# Reading a minibinder's interface with an HxlR-type protein

The target is a bacterial HTH hxlR-type domain-containing protein: MTPTERDYRQQEAFHRLTDVLRCKWTVAVLDALGQGINRPGQILRALPGLTTKVLYERVHKLERYGLVVRRAYPELPPRVEYELTERGQQLIELIRQMRAFAQAWVDEVAEDASFTEK

The starting binder has 92 residues: SEYEGMTPEQLEARRANDRYTSYLVRKNKQLLRSMMQKLAEYRRLRQAMKDEERREEARREYRRVKREFDRDMREFQRTFRQLVEVIFNVPQ

A model of the two together, with the target as the first chain:
Amino acid sequence: MTPTERDYRQQEAFHRLTDVLRCKWTVAVLDALGQGINRPGQILRALPGLTTKVLYERVHKLERYGLVVRRAYPELPPRVEYELTERGQQLIELIRQMRAFAQAWVDEVAEDASFTEK
Amino acid sequence: SEYEGMTPEQLEARRANDRYTSYLVRKNKQLLRSMMQKLAEYRRLRQAMKDEERREEARREYRRVKREFDRDMREFQRTFRQLVEVIFNVPQ
Repeated sequence: MTPTERDYRQQEAFHRLTDVLRCKWTVAVLDALGQGINRPGQILRALPGLTTKVLYERVHKLERYGLVVRRAYPELPPRVEYELTERGQQLIELIRQMRAFAQAWVDEVAEDASFTEK
Repeated sequence: SEYEGMTPEQLEARRANDRYTSYLVRKNKQLLRSMMQKLAEYRRLRQAMKDEERREEARREYRRVKREFDRDMREFQRTFRQLVEVIFNVPQ
């Protein structure tokens, strides 16, 4: 792989990561799925303010990225569930840890600033 | 399932990729935990610096912990970049 091809792959990967992280609803939907909240109605109730249109836009994107799969069960009426793929589960677990680290780091910066250091 | 229709060569490539992904996940989680522990150590060391008797030793320890934190951060940035590439990119 040439350096130019490697740079393109890295840029694409970070574009997709940024796309997921940029919108609070995308991360919130991933997080709900990681908690086992996997039906559209359940997700909407768990995330006040999220519309049906936005929910389906977010899960469709997550499907394209290979982070979520859609499952339809023949019931009356039909039941639809979304499930994290292995990569989707790995990503949300990492995001949860990064969020904890970011909070700890923000708290540390605030403490350090109170010391007044050059 | 997702293995259906794969040649033995394709199956081995998939398993190797899965092992590498798992390694990167574990490494990133270990580095985040290590850095979290060092942030907690900063708080303890700042408190020790308030004690005149312990101040000099606490400052030496603070500098050492900071060097280790910075090393962990650089390694995390490197391995996190690799993980994002694996999660979001399709192999050639």

The site is mostly helical. The binder's helix 1 runs along the target from Q90 past F101 and W105 to E108, while helix 2 reaches target F101, L94 and L17. All structures and binding effects here are computed, and none has been measured.

Each design makes one swap in the binder and is compared with the reference, the strongest predicted binder up to that point. We begin with the starting sequence in that role.

## 1. What does N17S do in helix 1?

Computed binding goes up, and this design becomes the reference. The asparagine only grazes target R87, whereas serine hydrogen-bonds to it, perhaps because the shorter side chain positions its polar group better. Binder E2 and S22 also gain hydrogen bonds, to the target's E86 backbone and Q90 respectively.

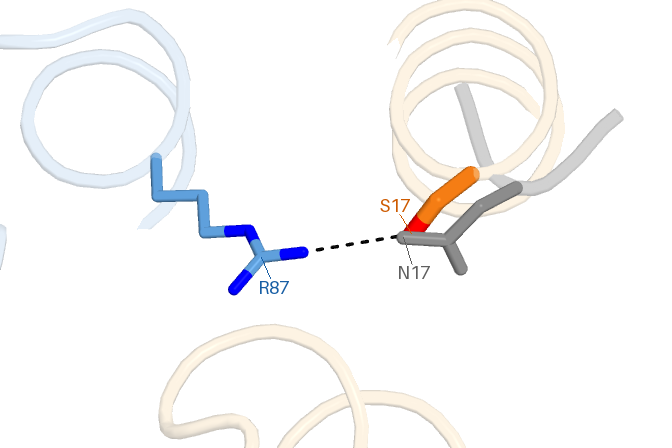
N17S beside target R87, with the old side chain gray, the new one orange and target residues blue. Here and below, any dashes link polar atoms that lie close in one sampled model; the discussion ignores those that don't recur across predictions.

## 2. How does N89Y fare late in helix 2?

Predicted binding is about the same, so the reference stays. Asparagine brushes target R9 and R87, and tyrosine settles against R9. An aromatic ring can pair well with arginine, but here the contact seems to add little.

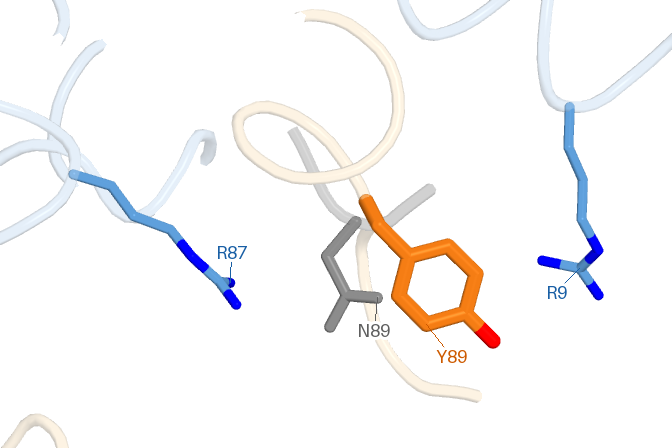
N89Y with target R9 and R87.

## 3. What follows from L32Y, midway along helix 1?

Predicted binding is weaker, and the swap is dropped. Leucine nestles against target Q97, M98 and F101. With tyrosine, the binder cannot be placed reliably, so we have no new contacts to read. The larger, hydroxyl-bearing ring may fit poorly in that space.

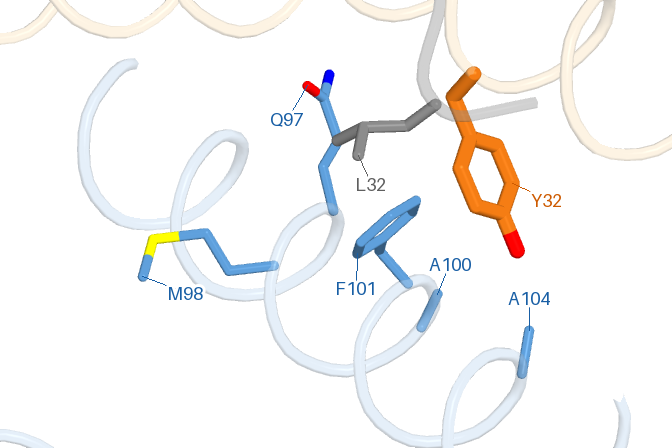
L32Y with target Q97, M98, A100, F101 and A104.

## 4. Does Q92M matter at the binder's tip?

Computed binding hardly moves, and we keep glutamine. It touches target R9, while methionine reaches both R9 and E5. Binder V90 gains a backbone hydrogen bond to R9, but binder E2 and F88 lose their hydrogen bonds to target E86 and R16. These changes may cancel.

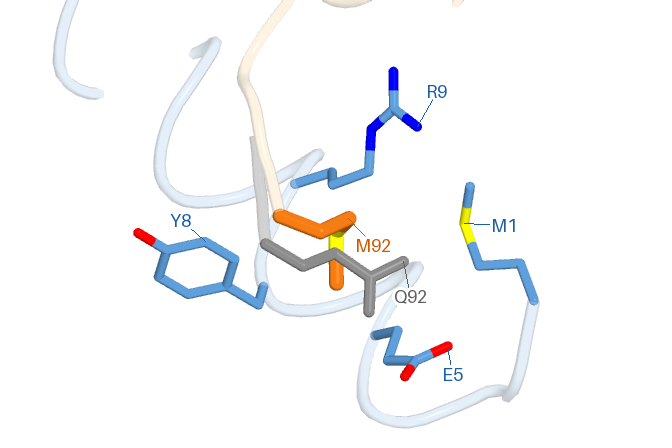
Q92M with target M1, E5, Y8 and R9.

## 5. What happens with R43Y, farther along helix 1?

Computed binding goes down, so arginine stays. It lies against target E108 and forms a salt bridge with it, which neutral tyrosine cannot do, and the ring makes only glancing contact. Binder M36 and F69 also lose touch with target A100 and F101 respectively. The missing charge pair is a likely cause.

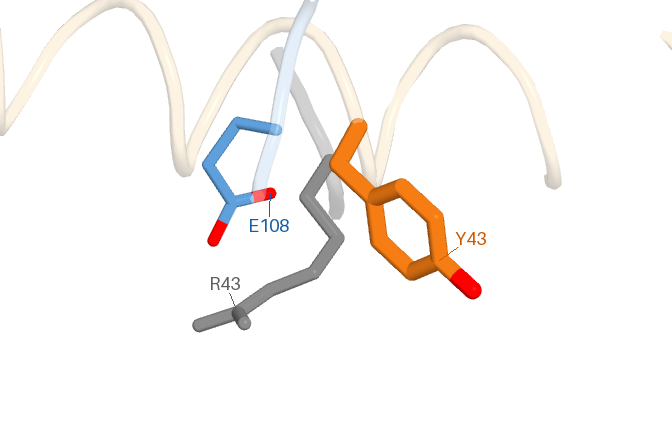
R43Y beside target E108.

## 6. And L39S, one turn back?

This design has weaker predicted binding and is set aside. Leucine contacts target A104, W105, E108, V109 and F115, while serine just skims A104 and E108. Binder M36 also comes away from target A100 and F101. New contacts appear elsewhere, but apparently cannot make up for the lost hydrophobic bulk.

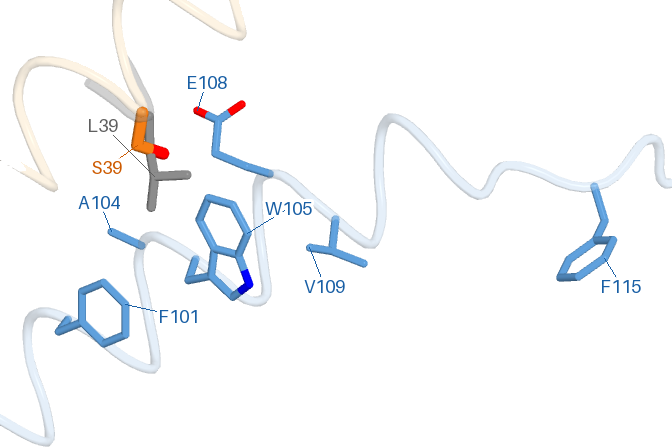
L39S with target F101, A104, W105, E108, V109 and F115.

## 7. What does P91L do in the binder's tail?

Computed binding falls, and proline is retained. It only brushes target R16, and leucine finds no lasting partner, although binder V90 now meets target R9. The contacts do not explain the loss. Proline's rigidity may help shape the tail.

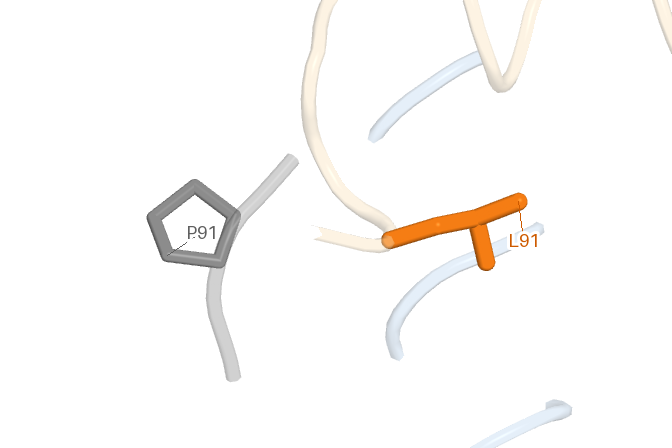
P91L, with the old binder overlaid on the new pose and no target residue near enough to show.

## 8. What about F76V, within helix 2?

Predicted binding is stronger, and the reference now carries N17S + F76V. Neither side chain touches the target consistently. Binder E2 even loses its hydrogen bond to target E86, and binder M36 its contact with target A100, so the contacts cannot account for the gain. A smaller residue might let the binder's helices settle differently.

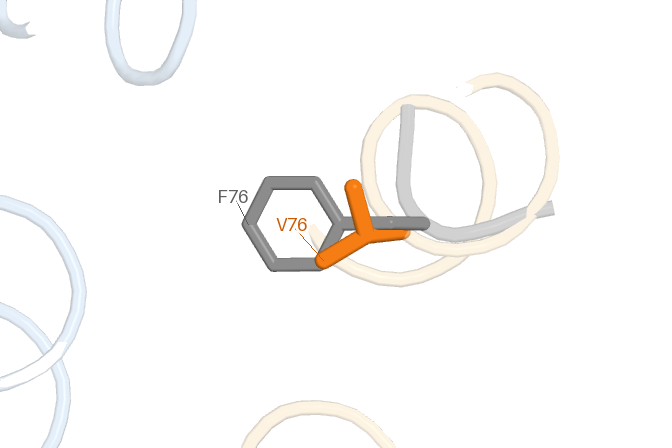
F76V, with the old binder overlaid on the new pose and no target residue within drawing range.

## 9. Where does R81I in helix 2 take us?

Predicted binding is essentially unchanged, and so is the reference. Arginine rests against target V20, whereas isoleucine meets target F14. Binder K66 and F69 pick up target F115, but binder R46 loses its salt bridges to target E108 and E111. The interface appears to trade one set of contacts for another.

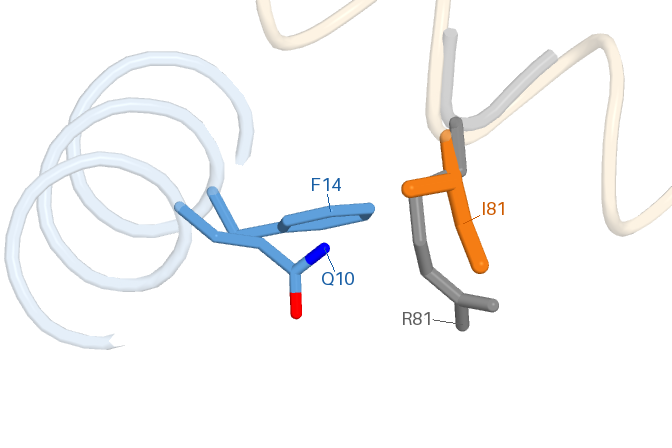
R81I near target Q10 and F14, with the old binder overlaid on the new pose.

## 10. What is the effect of F69R in helix 2?

Computed binding drops sharply, and the swap is discarded. Phenylalanine sits against target F101 and W105, forming an aromatic cluster. The arginine design yields no trustworthy placement. A plausible reading is that this nonpolar patch suits a ring and accommodates a charge badly.

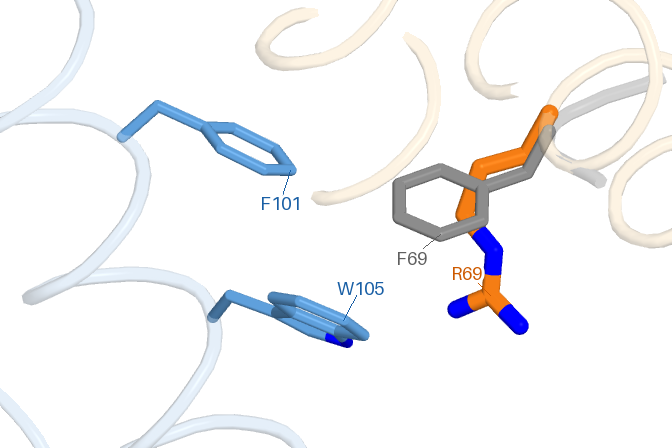
F69R near target F101 and W105, with the variant overlaid on the earlier design's pose.

## 11. Back in helix 1, what does L39I do?

Computed binding holds about level, and leucine stays. Isoleucine keeps its contacts with target F101, W105 and E108, though it gives up A104. Together with the serine result, this suggests that the position needs hydrophobic bulk but allows some freedom in shape.

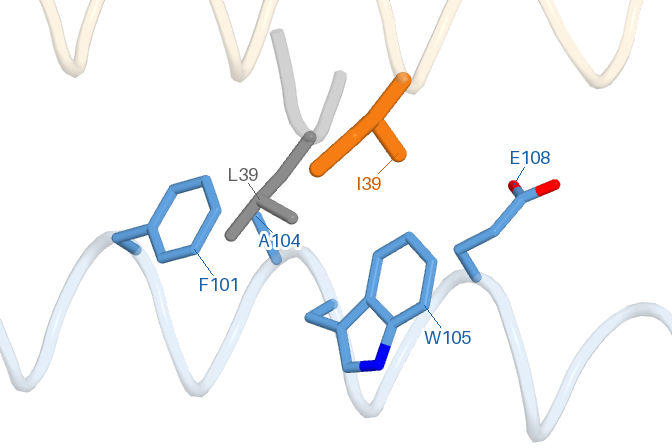
L39I with target F101, A104, W105 and E108.

## 12. What if helix 1 takes S17W?

Predicted binding weakens, so we keep serine. Tryptophan lies against target R87 but loses the hydrogen bond that serine makes to it. Of the residues tried here, only serine forms that bond, which may be why it outdoes both asparagine and tryptophan.

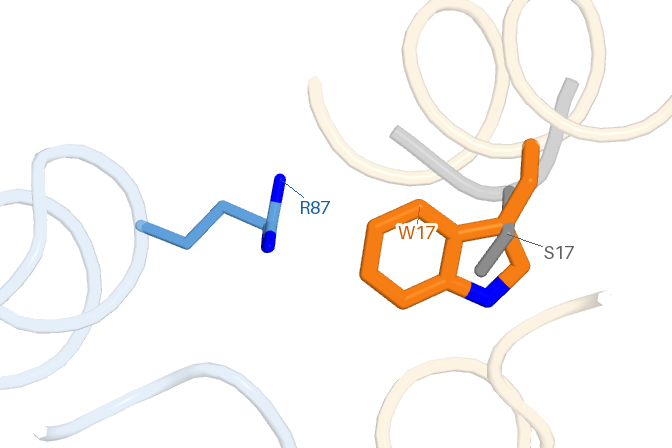
S17W beside target R87.

## 13. How does T21H fare, one turn along?

Computed binding goes up by a large margin, and T21H joins the reference. Threonine scarcely reaches target R87. Histidine lies against R87 and Q90 and hydrogen-bonds to Q90, so its flat, polar ring seems to supply both reach and bonding. Binder S17 adds a backbone hydrogen bond to R87, and binder I87 and V90 come against target Y65.

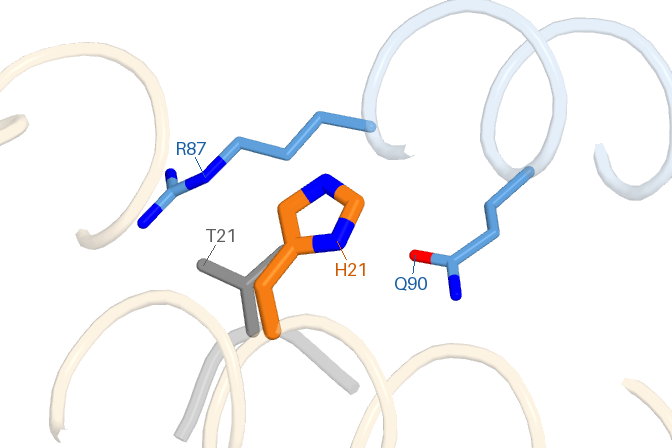
T21H with target R87 and Q90.

## 14. What does F69L do in helix 2?

Predicted binding is weaker, and phenylalanine remains. Leucine keeps the contact with target F101 but loses W105. Far away, binder S17 also loses its hydrogen bonds to target R87. Since both leucine and arginine fall short, this position probably needs a broad nonpolar ring that can span both target aromatics.

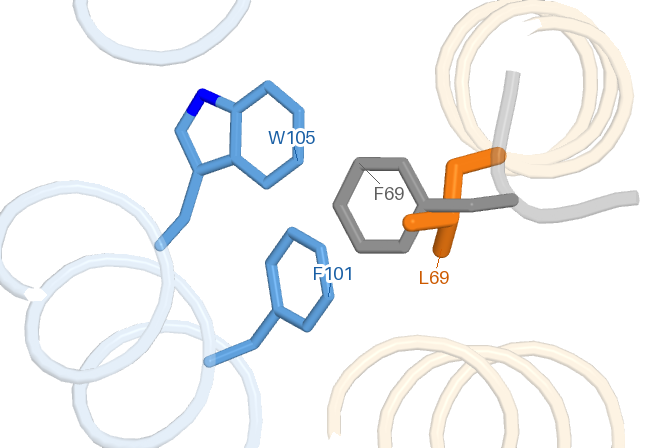
F69L with target F101 and W105.

## 15. What does S17W do with H21 present?

This time computed binding falls steeply, and serine again stays. Its hydrogen bonds to target R87 vanish, leaving tryptophan with a faint contact to target E86. The binder shifts position: its D18 loses a salt bridge to R87, and its H21 leaves that arginine too. Helix 2 gains contacts, but the bulky ring seems to disrupt a network that now has more to lose.

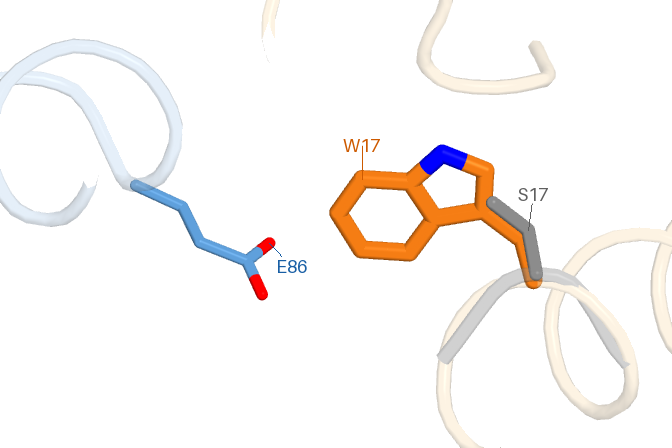
S17W near target E86, with the old binder overlaid on the new pose.

## 16. What comes of D18Y, next door?

Computed binding goes down, and aspartate is kept. It forms a salt bridge with target R87, while tyrosine merely rests against the arginine. Binder S17 loses its hydrogen bonds to R87 as well, suggesting that the charge pair helps hold the arginine where its other partners can reach it.

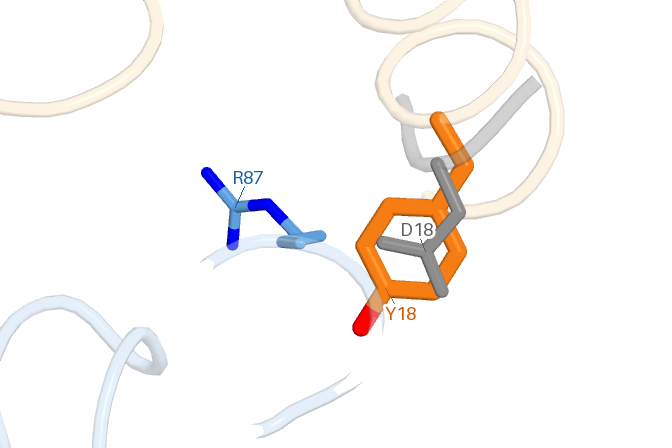
D18Y beside target R87.

## Where do we end up?

The best design comes from step 13 and carries N17S + T21H + F76V. Its predicted binding is far stronger than that of the start, and its interface is modelled with confidence.

Its sequence is: SEYEGMTPEQLEARRASDRYHSYLVRKNKQLLRSMMQKLAEYRRLRQAMKDEERREEARREYRRVKREFDRDMREVQRTFRQLVEVIFNVPQ

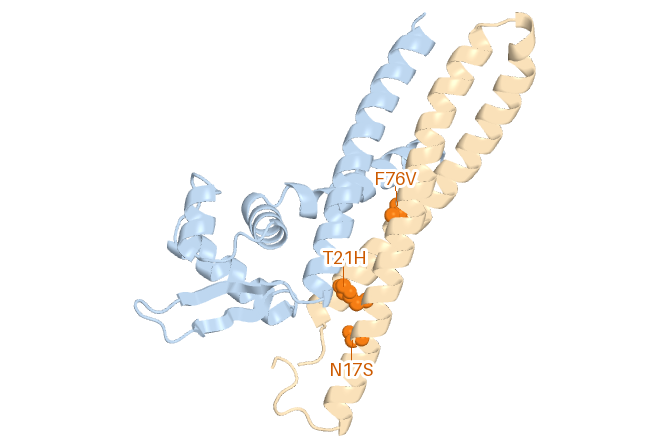
The whole final complex, with the target pale blue, the binder pale orange and the side chains that differ from the start as orange spheres.

## What does this target want from a binder?

Around target R87 and Q90, the predictions favor a polar network: a small hydrogen-bonding serine at binder position 17, a negative charge at 18 and histidine at 21. Large aromatics at 17 or 18 weaken computed binding, even when they touch the arginine.

Around target F101 and W105, they favor well-fitted nonpolar side chains: leucine at binder position 32, leucine or isoleucine at 39, and phenylalanine at 69. The swaps to avoid are tyrosine at 32, serine at 39, and leucine or especially arginine at 69. Binder M35, M36 and M73 also line this patch, and binder F80 meets target L17, V20, L94 and M98, though none of these was varied.

At the target's acidic end, the predictions favor keeping a positive charge at binder position 43, opposite target E108. Binder R46, also unvaried, pairs with target E108 and D112.

Valine at binder position 76 and proline at 91 are preferred for reasons the contacts leave open, while the swaps tried at 81, 89 and 92 make little predicted difference. The modelled interface rests on a hydrophobic center with matched charges and hydrogen bonds on either side.